Researcher: The target is sodium channel regulatory subunit beta-3, from Percomorphaceae.

Target sequence: MVTQTRVHLHTLVFLIFVNLSQPVCVDVPSGTEAVLGKSMKLTCISCLKREEIKARTTVDWYYIPNKGEYEDFSKTHIYRFKGDAPQEPDGPYKGRLSWNGSQDLQDVSIVINNVTYNDSGVYECHVLREFDFDFFNPSVFEKKRIELKVIERGTADHFSLSYILFCQITGP

Starting minibinder: DLELLVVIRQMIIMTLLFLRQVYELRRKQEEQNKTASEEERRLIQESTDREIRRRLIRLILFMIIHIIIANQ

Predicted starting complex, target first:
């Protein structure tokens, strides 16, 4: 085989492998500031690898009332998505959470509606992917942690003052 | 030799891409471990090691294919 043909083959192979190395899915960080009374997306991206196309995926969301804690009994389960169906445990989030993920389950984000100051805190998304045909150690686990702070919108200086005055008048 | 220079450059680029990917996977593992139970840490380590192995196999296949082409 002539040298020029081998150089073309080397270049073609290189371009194929570079293309295989390119991300198909981009993992972006979640926003960390929610506006009082508005909706807030908690972004959680778990990119699939080519070999994971047949995995069964279970998504769980937790609220952690104390910053920095990772003891399981301190976590409050607020949302599950499994078998293409949402499950909402009873509690202050029931009826306020919406699924905002993708059908391929690479985006497993949720939305909190009607945000209040009590929604400030830490959230975790847990993604478990189980392979149907593996019988030994088939699952993949990933988690992402989001610290959320509820704020008032900056262009609402008069709105912010009105809210503060209302709380002072009506609060205990 | 042009062929040798091309192959060397391409090997260096793919190796650097692999090392960056391993670095990012290990950084992600360490971040997750900060707030993980011991069982969660085991699961995360197994998942990370599996992904690194898959990427290493891909790099090895890339090298083998270039050796085969060079022997044509």
């Amino acid at each position: 085989m002539v040298t020029q043909t081998r150089v073309h083959l080397h270049t073609l192979v290189f371009l194929i492998f570079v293309n295989l190395s390119q991300p198909v899915c981009v993992d972006v960080p979640s926003g960390t500031e929610a506006v009082l009374g508005k909706s807030m997306k908690l972004t959680c991206i778990s990119c699939l690898k080519r070999e994971e196309i047949k995995a069964r995926t279970t998504v769980d969301w937790y609220y952690i009332p104390n910053k920095g804690e990772y003891e399981d009994f301190s976590k409050t389960h607020i949302y599950r998505f499994k078998g293409d169906a949402p499950q909402e445990p009873d509690g202050p989030y029931k009826g306020r959470l919406s699924w905002n993920g993708s059908q391929d389950l690479q985006d497993v984000s949720i939305v909190i509606n009607n945000v209040t100051y009590n929604d400030s805190g830490v959230y975790e998304c847990h993604v478990l992917r189980e392979f149907d045909f593996d019988f030994f150690n088939p699952s993949v686990f990933e988690k992402k942690r989001i610290e959320l702070k509820v704020i008032e919108r900056g262009t609402a200086d008069h709105f912010s003052l009105s809210y503060i005055l209302f709380c002072q008048i009506t609060g205990p | 030799d042009l062929e040798l220079l091309v192959v060397i450059r391409q090997m260096i680029i793919m190796t650097l891409l692999f090392l960056r990917q391993v670095y990012e996977l290990r950084r992600k593992q360490e971040e997750q471990n900060k707030t993980a139970s011991e069982e969660e840490r085991r699961l995360i380590q197994e998942s990370t090691d599996r992904e690194i192995r898959r990427r290493l196999i891909r790099l090895i296949l890339f090298m083998i294919i270039h050796i085969i082409i060079a022997n044509q």

Modeller: All structures and binding effects here are computed estimates, and only experiments could confirm them.

Researcher: What does the first trial, K28I+L43A+F62L, do to the binder?

Modeller: It is predicted to diminish binding. Position 28, in the first helix, loses its salt bridge to target E142. In the second helix, the small A43 leaves target F141, and L62 keeps target V13 and F17 but loses F14. The binder shifts, perhaps because several anchors weaken together.

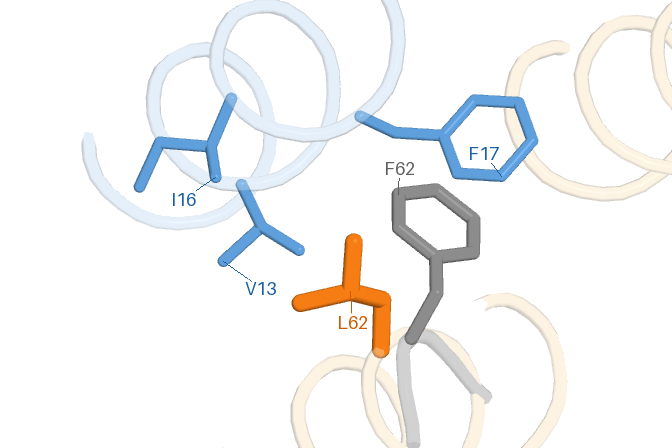
F62L near target V13, I16 and F17, with the old side chain gray, the new one orange and target residues blue. Each close-up shows one of several predicted models, with close polar atoms joined by dashes; the text counts only contacts that most of the models share.

Researcher: How about M14R+E40M?

Modeller: The calculation strongly disfavors it and finds no reliable pose. Binder M14 lies against target F14 and F17, a greasy surface likely unsuited to arginine's charge, and methionine cannot replace binder E40's salt bridge to target K143.

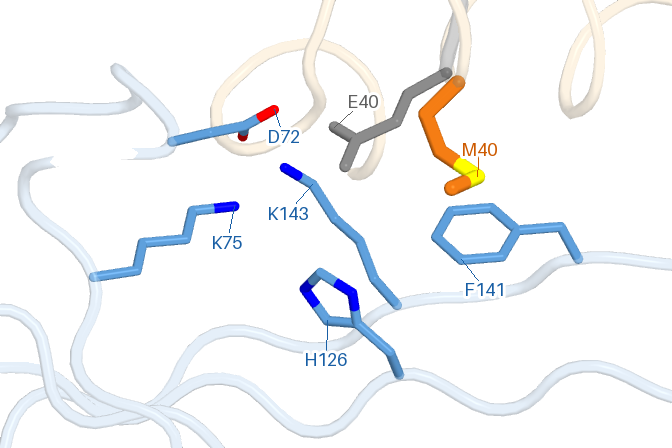
E40M overlaid on the earlier pose, near target D72, K75, H126, F141 and K143.

Researcher: And E46D+R54A+F62R?

Modeller: This is predicted to diminish binding sharply, again leaving the placement uncertain. Binder E46 has no stable partner to lose, but R54A removes a salt bridge to target E51, and F62R brings charge to the hydrophobic patch of target V13, F14 and F17.

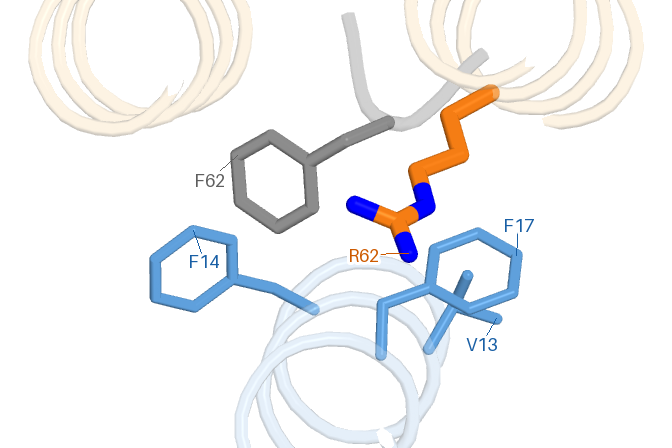
F62R with target V13, F14 and F17.

Researcher: What comes of V7I+R58Q+A70L?

Modeller: It is predicted to boost binding and becomes the incumbent. The contacts offer little explanation: binder position 7 still rests against target H10, Q58 has less contact with target F17 than arginine does, and position 70 still only grazes target R6 and H10.

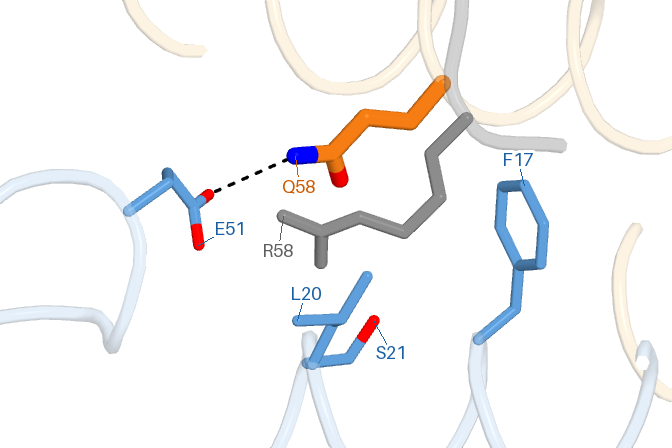
R58Q with target F17, L20, S21 and E51.

Researcher: From there, I7V+Q10H+L70Y?

Modeller: The calculation disfavors it. Binder V7 keeps its contact with target H10, the new histidine touches target H10 as well as F14, and Y70 stays peripheral. Elsewhere, binder F62 loses target F14 and binder I65 loses target F17, which may outweigh the contacts gained.

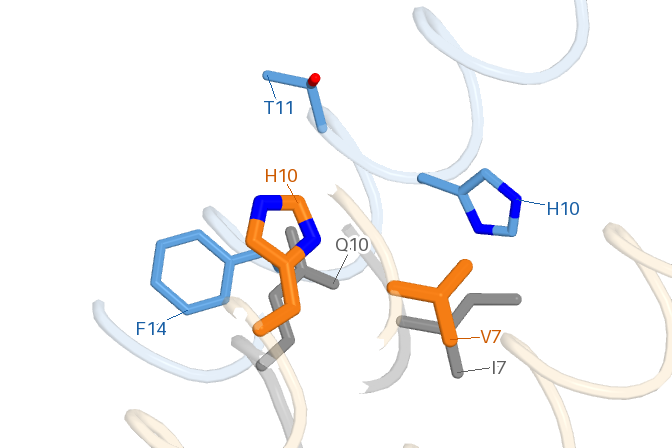
Q10H and I7V with target H10, T11 and F14.

Researcher: What about S37D+I44L+Q58L?

Modeller: These mutations are predicted to diminish binding, though the contacts don't show why. Binder loop position 37 still has no lasting partner, L44 meets target F141 as isoleucine does, and position 58 still just brushes target F17.

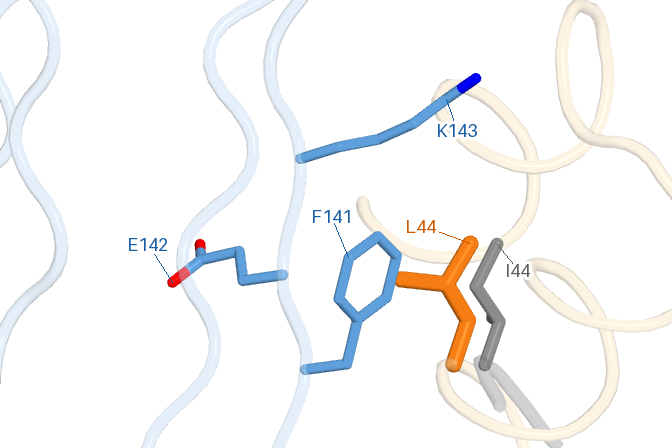
I44L with target F141, E142 and K143.

Researcher: How does V6W+E46Y+R53L fare?

Modeller: It is disfavored by the calculation, although each position goes from a glancing contact to a firmer one. Binder W6 hydrogen-bonds to target T11, while Y46 and L53 lie against target P138 and F136, respectively. Added contact evidently doesn't ensure a better prediction.

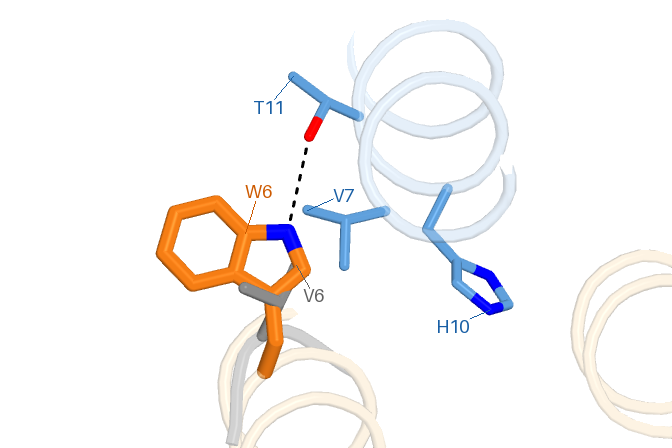
V6W with target V7, H10 and T11.

Researcher: And L17R+R50F?

Modeller: The pair is predicted to boost binding and becomes the incumbent. Where leucine only skims target V18, binder R17 hydrogen-bonds to its backbone and to target S21. Position 50 trades a salt bridge to target D134 for an aromatic ring against target F136, P138 and V140. Both fits make chemical sense, but their contributions can't be separated here.

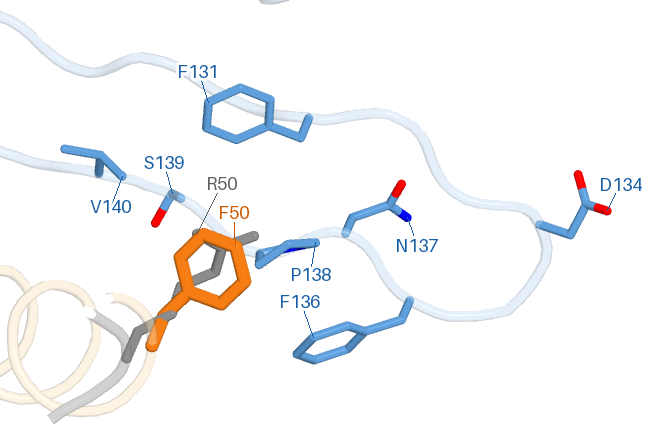
R50F with target F131, D134, F136, P138 and V140.

Researcher: What does V6L+L70E do?

Modeller: Predicted binding is essentially unchanged, so the incumbent stays. Binder L6 settles against target V7, and E70 gains a salt bridge to target R6 and a hydrogen bond to target H10. The loss of salt bridges from binder E51 to target K49 and binder R55 to target E51 may offset that.

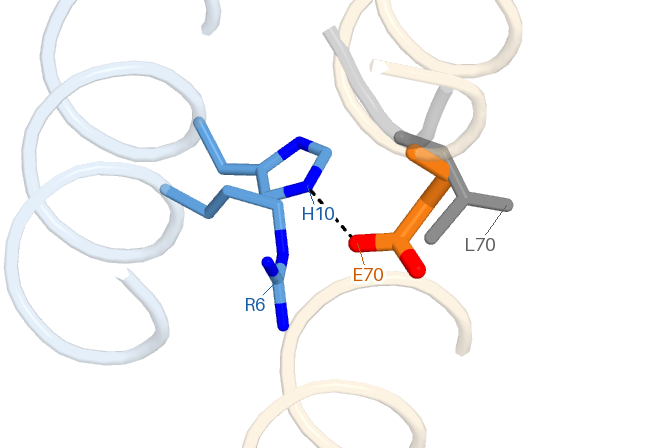
L70E with target R6 and H10.

Researcher: How about K28T+E40Q+R54H?

Modeller: The calculation strongly disfavors it. Binder position 28 loses its salt bridge to target E142, position 40 those to target K75 and K143, and position 54 those to target E51 and E52. The binder moves, suggesting that these charge pairs help hold it in register.

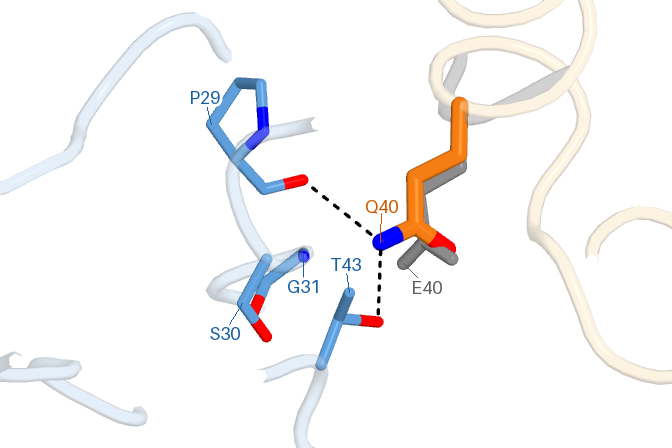
E40Q near target P29, S30, G31 and T43, with the old binder overlaid on the new pose.

Researcher: And I7L+F50L?

Modeller: Together they are predicted to diminish binding. Binder L7 makes only faint contact with target H10, and the smaller L50 keeps target P138 but loses F136 and V140. Looser packing at either site could be responsible.

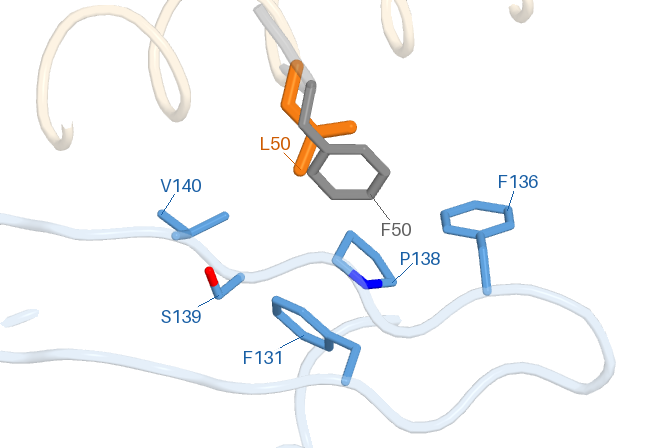
F50L with target F131, F136, P138 and V140.

Researcher: What happens with M14V+A36R?

Modeller: This trial is heavily disfavored by the calculation. Binder V14 still touches target F14 and F17. In the loop, A36 sits near target D72 and K143, whereas R36 ends up hydrogen-bonded to target T43, beside the like-charged K41. The pose changes and binder K28 loses target E142, so the original loop site may not accommodate arginine.

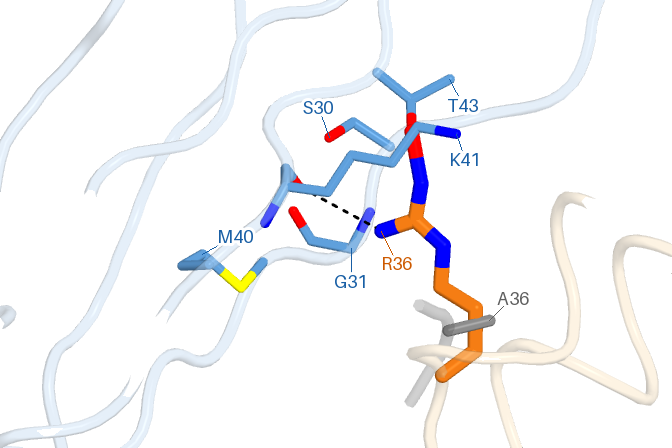
A36R near target S30, K41 and T43, with the old binder overlaid on the new pose.

Researcher: How does Q10H+K28R+S47N compare?

Modeller: It is predicted to diminish binding greatly. The new histidine retains target F14 and adds T11, but binder R28, though still positive, loses the bridge to target E142. Binder N47 also lacks serine's hydrogen bond to the target F141 backbone. Side-chain geometry seems to matter along these target strands.

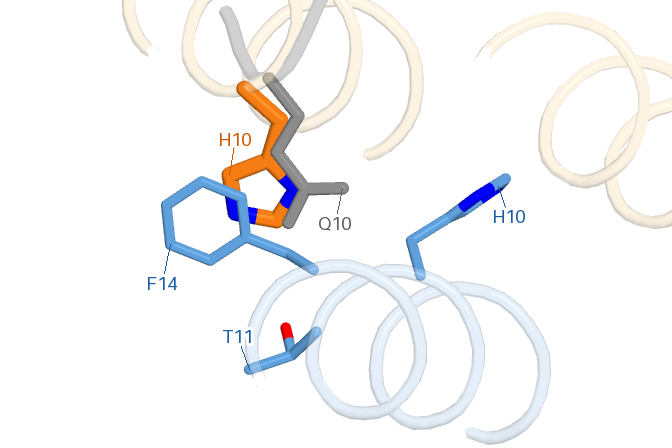
Q10H with target H10, T11 and F14.

Researcher: And I7V+Q10H+F50R?

Modeller: The calculation finds little difference, and the incumbent stays. Binder V7 keeps target H10, the histidine touches target H10 and F14, and R50 meets target N137 in place of F136, P138 and V140. So phenylalanine at 50 appears dispensable in this combination.

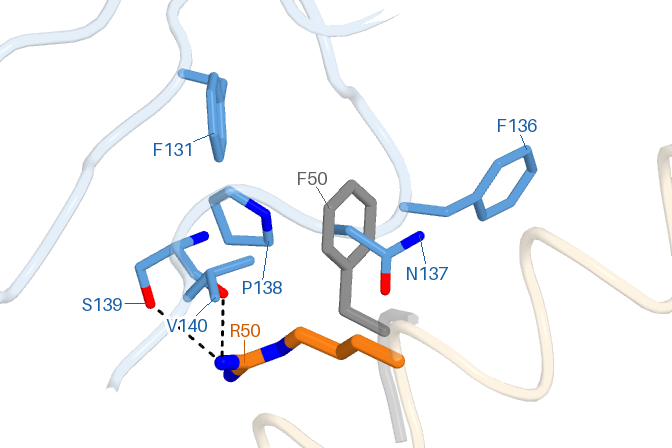
F50R with target F136, N137, P138 and V140.

Researcher: What about L43Y+F62R+I69L?

Modeller: It is predicted to diminish binding severely. Binder Y43 keeps target F141 and adds L128, but R62 abandons target V13 and F14, retaining F17 and hydrogen-bonding to S21. Binder L69 moves from target R6, L9 and H10 to V13. Disrupted packing along the target helix is a plausible cause.

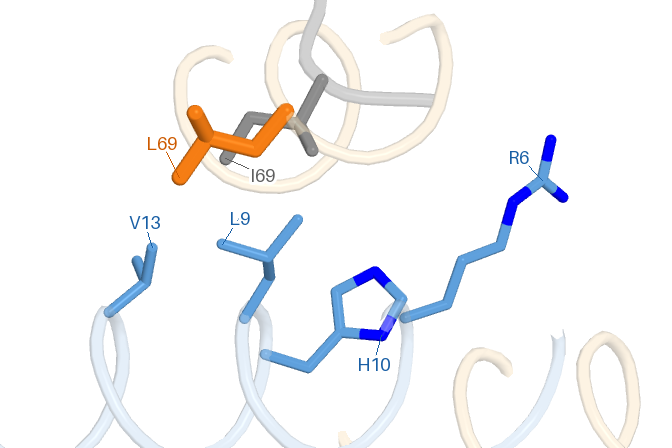
I69L with target R6, L9, H10 and V13.

Researcher: What comes of L5R+I7V+H66Q?

Modeller: The calculation favors it, making it the incumbent. Binder position 5 has no consistent target contact before or after, and V7 still meets target H10. Binder Q66 gives up histidine's contact with target V13 but hydrogen-bonds to both the side chain and backbone of target H10. That added bond may help, though the mutation isn't tested alone.

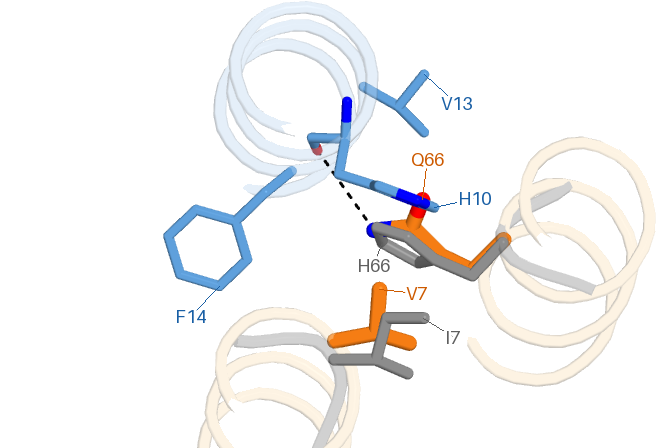
H66Q and I7V with target H10, V13 and F14.

Researcher: And E40N+Q58N+F62Y?

Modeller: The calculation strongly disfavors it. Binder Y62 preserves phenylalanine's contacts, but neutral N40 loses the salt bridges to target K75 and K143. The shorter N58 loses target L20 and a hydrogen bond to target E51, and scarcely reaches target F17. The binder shifts, and its K28 parts from target E142.

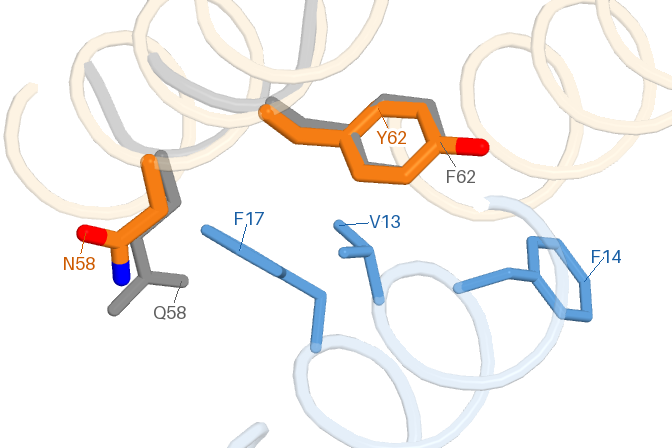
F62Y and Q58N near target V13, F14 and F17, with the old binder overlaid on the new pose.

Researcher: Which design is best overall?

Modeller: The incumbent carrying L5R+L17R+R50F+R58Q+H66Q+A70L, with position 7 back to valine. It is predicted to bind far better than the start, with a confidently modelled interface.

Final sequence: DLELRVVIRQMIIMTLRFLRQVYELRRKQEEQNKTASEEERRLIQESTDFEIRRRLIQLILFMIIQIIILNQ

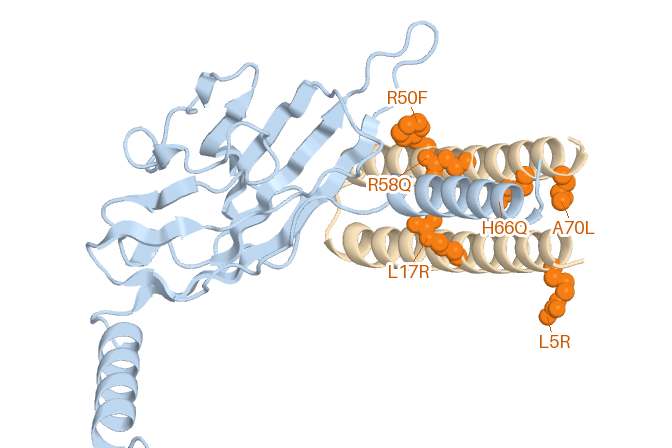
The whole final complex, with the target pale blue, the binder pale orange and side chains that differ from the start as orange spheres.

Researcher: What does this target want from a binder?

Modeller: The predictions favor hydrophobic side chains along the target's helical region, with binder M14, F62 and I65 covering target V13, F14 and F17, and binder I69 against target L9 and H10. Around that patch they favor hydrogen-bonding residues: binder R17 for target V18 and S21, and binder Q66 for target H10.

On the target's strands and loops, they favor binder L43, I44 and a small, polar S47 at target F141, with F50 a useful but apparently replaceable cover for target P138 and V140. They also favor matched charges: binder K28 with target E142, binder E40 with target K75 and K143, and binder R54 with target E51 and E52.

Because mutations come in groups, individual roles remain inferences. Still, the predictions argue against neutralizing those charges, swapping binder K28 even for arginine, putting arginine at binder 14, 36 or 62, and adding bulk at the edges merely to gain contact.